Designing a nanobody against a Mei2-like protein

The target was a Mei2-like C-terminal RNA recognition motif domain-containing protein from Triticeae, or possibly one domain of it.

Target sequence: MIRNIPNKLTRASMMKLLDDHCARVNRRRGPGAVAAAYDFLYLPMDFSSRQRCSNKGYAFVNFTTAEAARGLHYALHGRGWHRSLGSGKIINIGAAYMQGRQRLVRHFSRSTFACHTDEYLPALFSPPRDGAADPPPAEPRHLGRRVPPRATPAVQPAAPAQ

Starting nanobody: QVQLVESGGGLVQPGGSLRLSCAASRSVSSFYEVGWYRQAPGKERESVASHFDDGTTKYADSVKGRFTISRDNAKNTVYLQMNSLKPEDTAVYYCTTGLLYSRGESWGQGTQVTVSS

The predicted pose of the binder on its target:
């Protein structure tokens, strides 16, 4: 689990961070070594405001090997964020939460999520993403079910009132 | 490690224009931020313009409306279009790149811009 994430960051921000990390690690690996790759990402979002979607400050990531998960910890744990984010948060990597892809899938496949976009759902990647741009990396496949944010409709729900 | 090479500086009259270029040794699309800093003699380095991976831009108040940052991913190049130049814009301009988390920043060697009659 990645903790202390600035609330304005998106799933796309986190994927870019993970892709860049994997690419950097994999450029330095010897022939025949297993590539660093991740196959699961979930960035929980705060649904209290539809106009300003913020993450809850943590993300679940599953790496395909324990070595890759430890590599992320070594690279990011204890580091700050880019100064433009205006955050004094320090990255915290909980290695125990980076295990058990099947457990994560089982847990989240049964969940419902009050969100308006699949971007806010847990995502699977097949094949796992290793930071390579060629071939093109896997697109996310989503887990769980969306329900409209706040079961009670807003004054004007997204019905066509053009 | 990324190598950054700035170009396009020079001497220009007040009200003139210059376009600075920054060639990167890797894809500029892989960075969270690309940007321009400047340093005038005897002053601290200051941020001039930033271009983020979501397409958002930020400018120092002193250059808003006059300067435009852009990137060309096909050429791995970052641009700073500088219009309506003033003597106070005289500085060495540096190209930078940054990751989303704190790590050593990459900087170019700088290019001199002089705005004088």
């Amino acid at each position: 689990m990645i903790r202390n994430i600035p609330n304005k960051l998106t799933r796309a921000s986190m994927m870019k961070l993970l892709d860049d990390h994997c690419a950097r690690v994999n450029r330095r690996r010897g022939p025949g070594a297993v590539a660093a790759a991740y196959d699961f990402l979930y960035l929980p979002m705060d649904f209290s405001s539809r106009q300003r979607c913020s993450n809850k400050g943590y993300a679940f990531v599953n790496f395909t090997t324990a070595e890759a998960a430890r590599g992320l910890h070594y690279a990011l744990h204890g580091r700050g964020w880019h100064r433009s984010l205006g955050s004094g948060k320090i990255i915290n990597i909980g290695a125990a939460y980076m295990q058990g892809r099947q457990r994560l899938v089982r847990h989240f496949s049964r969940s419902t999520f009050a969100c308006h976009t699949d971007e806010y759902l847990p995502a699977l990647f097949s094949p796992p993403r290793d930071g390579a741009a060629d071939p093109p990396p896997a697109e996310p496949r989503h887990l769980g079910r969306r329900v409209p944010p706040r079961a009670t409709p807003a004054v004007q729900p997204a019905a066509p009132a053009q | 490690q990324v190598q950054l090479v700035e170009s396009g500086g020079g001497l220009v009259q007040p009200g003139g224009s210059l376009r600075l270029s920054c060639a990167a040794s890797r894809s500029v699309s892989s960075f969270y931020e690309v940007g321009w800093y400047r340093q005038a003699p005897g002053k601290e380095r200051e941020s001039v313009a930033s271009h983020f991976d979501d397409g958002t831009t930020k400018y120092a108040d002193s250059v808003k409306g006059r300067f435009t940052i852009s990137r060309d991913n096909a050429k791995n190049t970052v641009y700073l279009q500088m219009n309506s130049l003033k003597p106070e814009d005289t500085a060495v301009y540096y190209c930078t790149t940054g990751l989303l988390y704190s790590r050593g920043e990459s900087w170019g060697q700088g290019t001199q811009v002089t705005v004088s009659s």

Every structure and binding effect described here was computed rather than measured.

The first candidate was Y32M, with residues numbered sequentially along each chain. Tyr32, in the nanobody's CDR1 loop, rested against the target's His82 and Leu85 and hydrogen-bonded to its Ser84. Against the target, Y32M made for a far worse predicted binder. No reliable bound structure emerged, but methionine lacks both a flat ring and a hydrogen-bond donor, and this patch probably needed one or both.

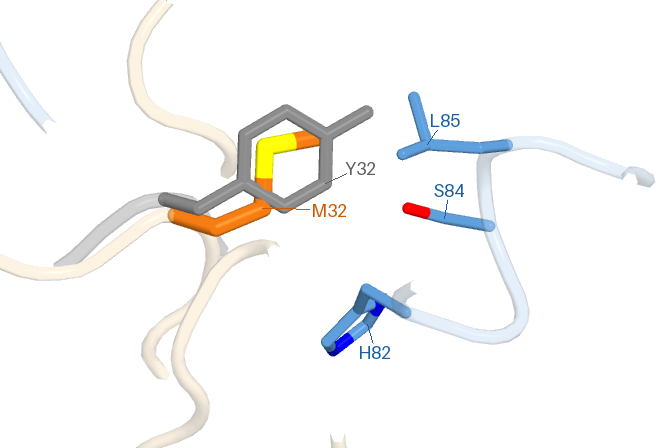
Y32M beside target His82, Ser84 and Leu85, with the old side chain in gray, the new one in orange and target residues in blue. Only one of the repeated predictions is pictured each time, with dashes for its possible hydrogen bonds; the text counts only contacts that most of the models share.

Next came S30E+Y32W+E33Y, all in CDR1. Ser30 only grazed target Lys16 and Asp20, Tyr32 sat as before, and Glu33 lay against target His82 and hydrogen-bonded to it. The predicted affinity of this variant, set against the starting design, came out ahead, making it the incumbent, the design to beat.

Glu30 now met target Asp20 and formed a salt bridge with target Arg27. Trp32 kept the tyrosine's contacts, including the hydrogen bond, while Tyr33 leaned on target His82, which hydrogen-bonded to the binder's Glu105 instead. The charge pair and the extra aromatic surface may both have helped, though no single change could be credited.

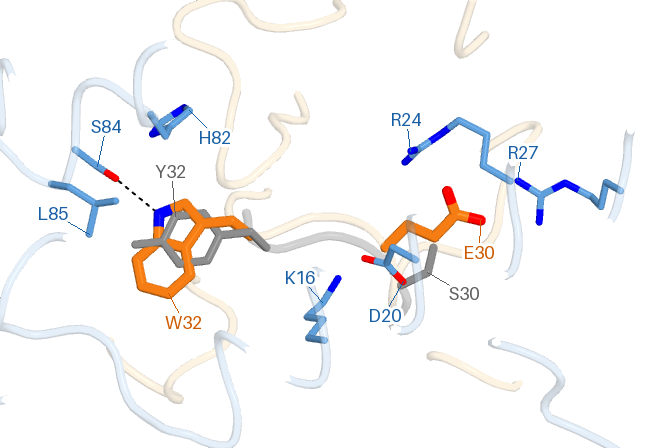
Y32W and S30E with target Lys16, Asp20, Arg27, His82, Ser84 and Leu85.

W32D+Y33P replaced both rings that lay against target His82. Its computed effect on binding was severely detrimental, and the nanobody could not be placed with confidence. Aspartate probably suited the surface around target Leu85 poorly, and proline may have distorted the loop.

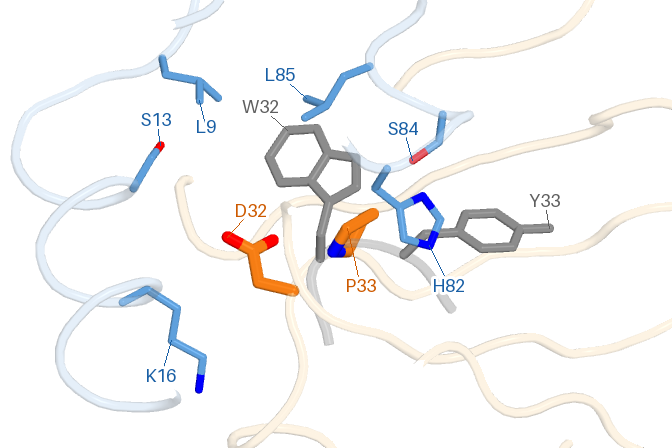
W32D and Y33P near target His82, Ser84 and Leu85.

D53E lengthened an acidic CDR2 side chain that touched target Lys16. The short version for D53E: likely no change in predicted binding, so Asp53 stayed. Glu53 gained a salt bridge to that lysine, while the binder's Tyr101 lost a backbone hydrogen bond to target Arg79. These may have offset each other, or the bridge may have been worth little in competition with water.

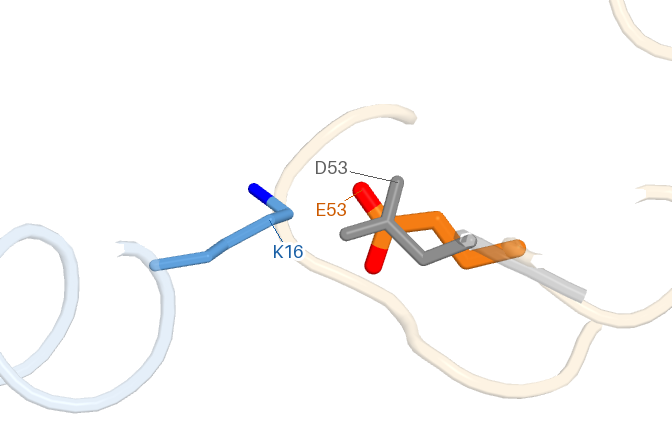
D53E next to target Lys16.

F52T+L100S spanned two loops. Phe52 in CDR2 lay on target Ser84, and Leu100 in CDR3 nestled among target Leu9, Leu17 and Trp81 while pairing its backbone with that of target His82. The combination made for a much worse binder in the prediction, with no dependable pose. Small polar side chains presumably left hydrophobic surface uncovered, although the two effects could not be separated.

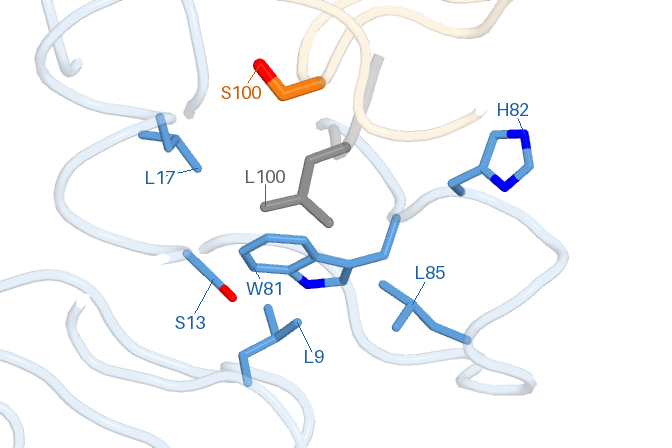
L100S laid onto the earlier design's pose, among target Leu9, Leu17, Trp81 and His82.

In S29D+Y33G, the affected CDR1 residues were Ser29, which made a backbone hydrogen bond to target Lys16, and Tyr33, which leaned on target His82. Predicted affinity came out far behind the incumbent's, and the binding geometry was uncertain. Glycine removed a ring and may have loosened the loop, but the aspartate could also have been responsible.

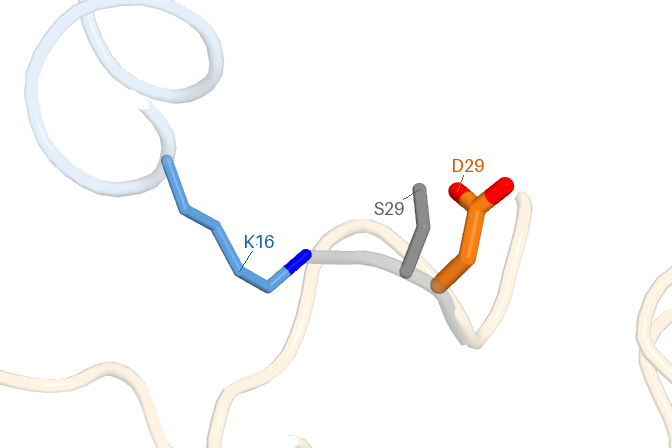
S29D beside target Lys16.

F31L+L99R changed Phe31 in CDR1, which had no consistent target contact, and Leu99 in CDR3, which brushed target Arg24 and His82. The modelled effect on binding was detrimental. Arg99 pressed against target Arg24, and the binder's Arg103 lay against target Arg79, in each case bringing positive charges together. The binder's Trp32, Tyr37 and Tyr101 also lost hydrogen bonds to the target. Repulsion was a plausible cause, though losing Phe31 might have reshaped CDR1.

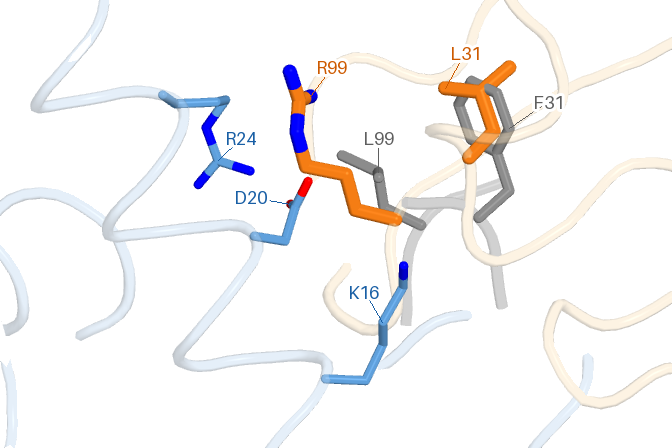
L99R and F31L with target Lys16, Asp20 and Arg24.

The next candidate was R26E+G98N+L99W. Arg26 in CDR1 sat near the similarly charged target Arg24 and Arg27. In CDR3, Gly98 skimmed target His82, and Leu99 lightly touched target Arg24 and His82. In short, the prediction was much worse binding, without a convincing complex. Reversing the charge might have eased repulsion, but any benefit was perhaps overwhelmed by added bulk at the base of CDR3.

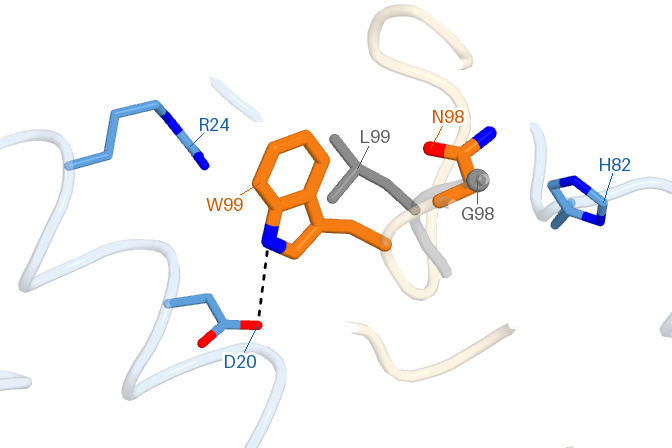
L99W and G98N near target Asp20, Arg24 and His82.

D53R+L99I+G104F altered Asp53, which touched target Lys16, along with the lightly engaged Leu99 and a CDR3 glycine with no lasting target contact. Against the target, this made for a far worse predicted binder. With no trustworthy pose, the cause stayed open: Arg53 may have repelled the lysine, or CDR3 may have needed glycine's flexibility.

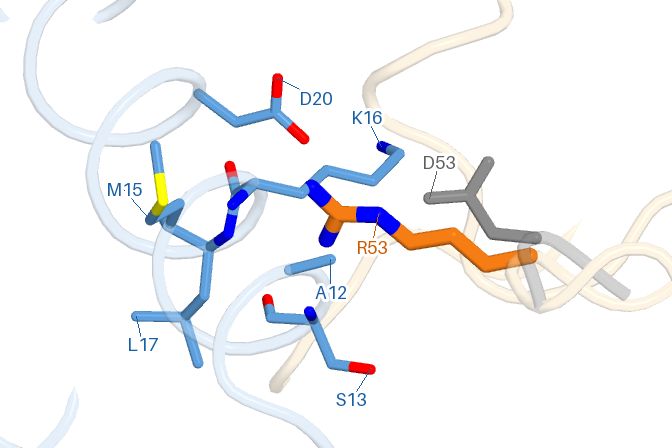
D53R laid onto the earlier design's pose, near target Ser13, Lys16 and Asp20.

E105Q neutralized Glu105 in CDR3, which formed a salt bridge with target Arg83 and a hydrogen bond with target His82. The variant's computed affinity fell far behind the incumbent's, and no clear binding mode appeared. Because glutamine is nearly the same size and shape as glutamate, the missing negative charge was the likeliest explanation.

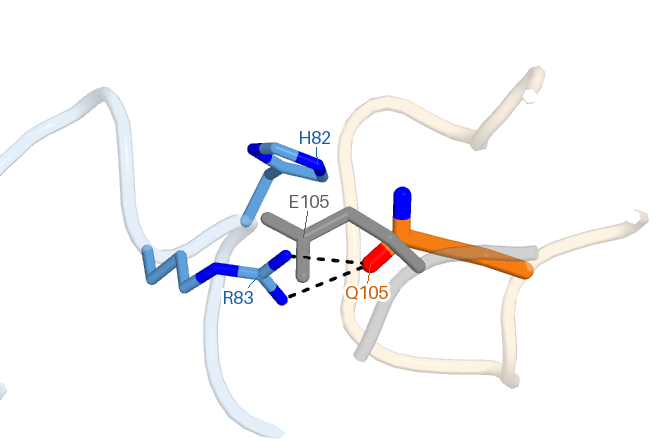
E105Q beside target His82 and Arg83.

D53F+S102T replaced Asp53, next to target Lys16, and Ser102 in CDR3, which skirted the target loop from Arg79 to His82. The predicted effect on binding was unfavorable. Phe53 still touched the lysine and Thr102 still skirted the loop, so the contacts did not explain the decline.

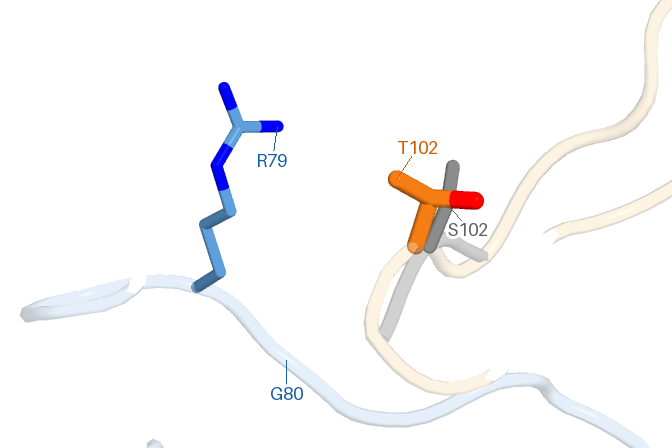
S102T with target Arg79 and Gly80.

Y101L changed a CDR3 tyrosine that lay against target Leu17, Leu76 and Arg79, with a hydrogen bond to target Arg24 and a backbone hydrogen bond to target Arg79. The short version for Y101L: likely better binding, as computed, and a new incumbent.

Leu101 gave up those hydrogen bonds but kept the packing and extended it to target Trp81 and Ile91. The binder's Trp32 also reached target Leu9. A branched, nonpolar side chain apparently fitted this largely hydrophobic pocket better than a long ring with a polar tip.

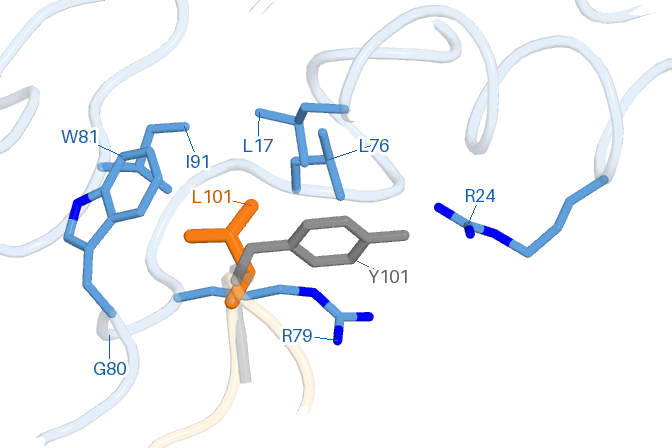
Y101L among target Leu17, Arg24, Leu76, Arg79, Trp81 and Ile91.

W32K put lysine in place of the CDR1 tryptophan, which now covered target Leu9, His82 and Leu85 and hydrogen-bonded to target Ser84. It made for a much worse modelled binder, with no well-defined pose. Lysine can donate hydrogen bonds and methionine is hydrophobic, yet neither had substituted for a ring, suggesting that aromatic shape mattered here.

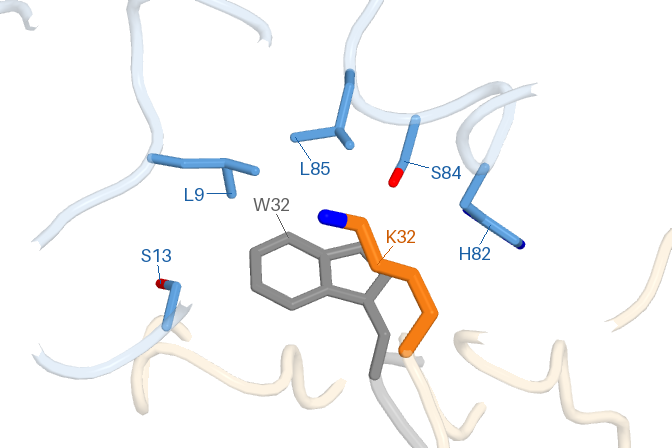
W32K laid onto the earlier design's pose, with target Leu9, His82, Ser84 and Leu85.

L100Q changed only the CDR3 leucine seated among target Leu9, Leu17 and Trp81. Its predicted affinity, set against the incumbent, came out far behind, and its placement was unreliable. Glutamine is roughly as large as leucine, so the trouble probably lay in burying a polar amide among greasy side chains. That reading also fitted the earlier candidate containing L100S.

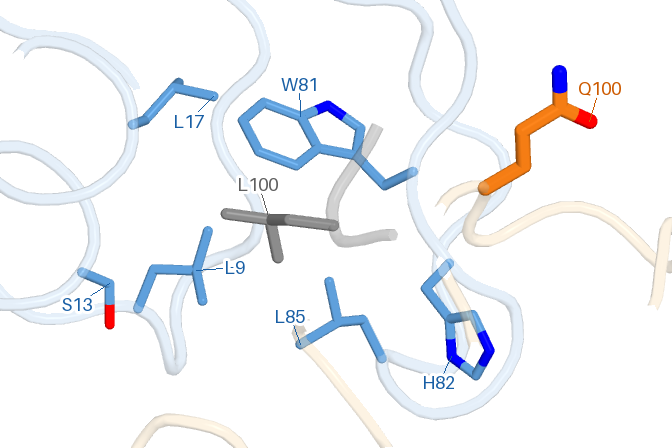
L100Q laid onto the earlier design's pose, among target Leu9, Leu17, Trp81 and His82.

R103Y replaced Arg103 in CDR3, which rested on target Gly80 and hydrogen-bonded to the backbone of target Gly88. The computed effect on binding was strongly detrimental. Tyr103 lay against target Arg24 and Arg79 instead, hydrogen-bonding to the former, while the binder's Trp32 lost its contact with target Leu9 and its bond to target Ser84. The new contacts seemingly could not repay these losses and the release of the target's backbone at Gly88.

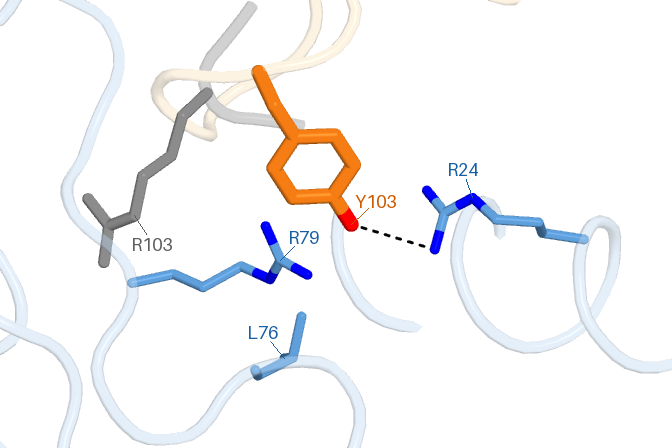
R103Y with the old binder laid onto the new pose, near target Arg24, Leu76 and Arg79.

D53S+E105D shortened Asp53, which touched target Lys16, and Glu105, which engaged target His82 and Arg83. In short, binding was predicted to improve, and both changes were kept. Asp105 preserved the hydrogen bond and salt bridge, Ser53 only grazed the lysine, and the binder's Trp32 lost touch with target Leu9. The contacts offered no clear reason for the gain, though a shorter acid may cost less flexibility to hold in place.

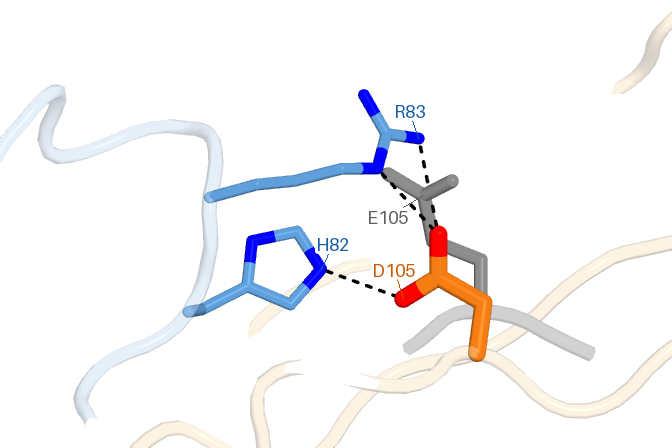
E105D beside target His82 and Arg83.

That candidate was the best overall, carrying S30E+Y32W+E33Y+D53S+Y101L+E105D. It was predicted to bind far better than the starting nanobody, with moderate confidence in the modelled interface.

Final nanobody: QVQLVESGGGLVQPGGSLRLSCAASRSVSEFWYVGWYRQAPGKERESVASHFSDGTTKYADSVKGRFTISRDNAKNTVYLQMNSLKPEDTAVYYCTTGLLLSRGDSWGQGTQVTVSS

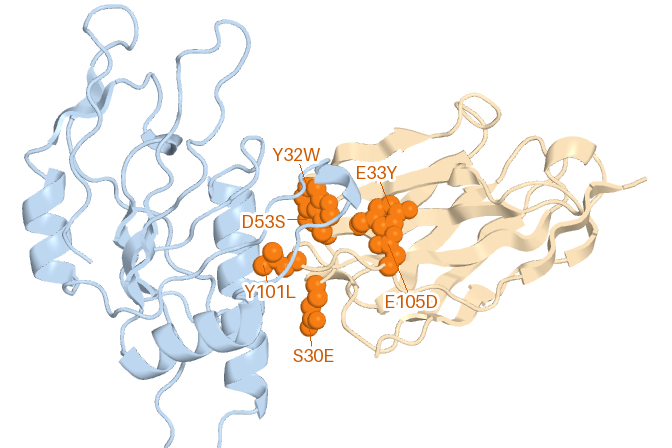
The whole final complex, with the target in pale blue, the binder in pale orange and side chains that differ from the start as orange spheres.

Taken together, the predictions favored a hydrophobic CDR3 tip, with Leu100 and Leu101 against the target patch formed by Leu17, Leu76, Trp81 and Ile91. Polar contacts surrounded it. The backbones of binder residues 100 and 102 paired with target His82 and Gly80, the binder's Arg103 held the target backbone from Ser87 to Lys89, and an acid at binder position 105 met target Arg83, as did framework Tyr37.

In CDR1, they favored an aromatic residue at position 32 that could cover target His82 and hydrogen-bond to target Ser84. The best design also placed Glu30 by target Arg27, Tyr33 on target His82 and, from CDR2, Phe52 on target Ser84, though none of these was tested alone. Binder position 53 accepted serine or either acid.

The clearest things to avoid were losing the ring at binder position 32, making 100 polar, swapping Arg103 for tyrosine and neutralizing 105. More tentatively, since the changes came in groups, the predictions disfavored new positive charge near target Lys16 or Arg24 and larger residues in place of the CDR3 glycines.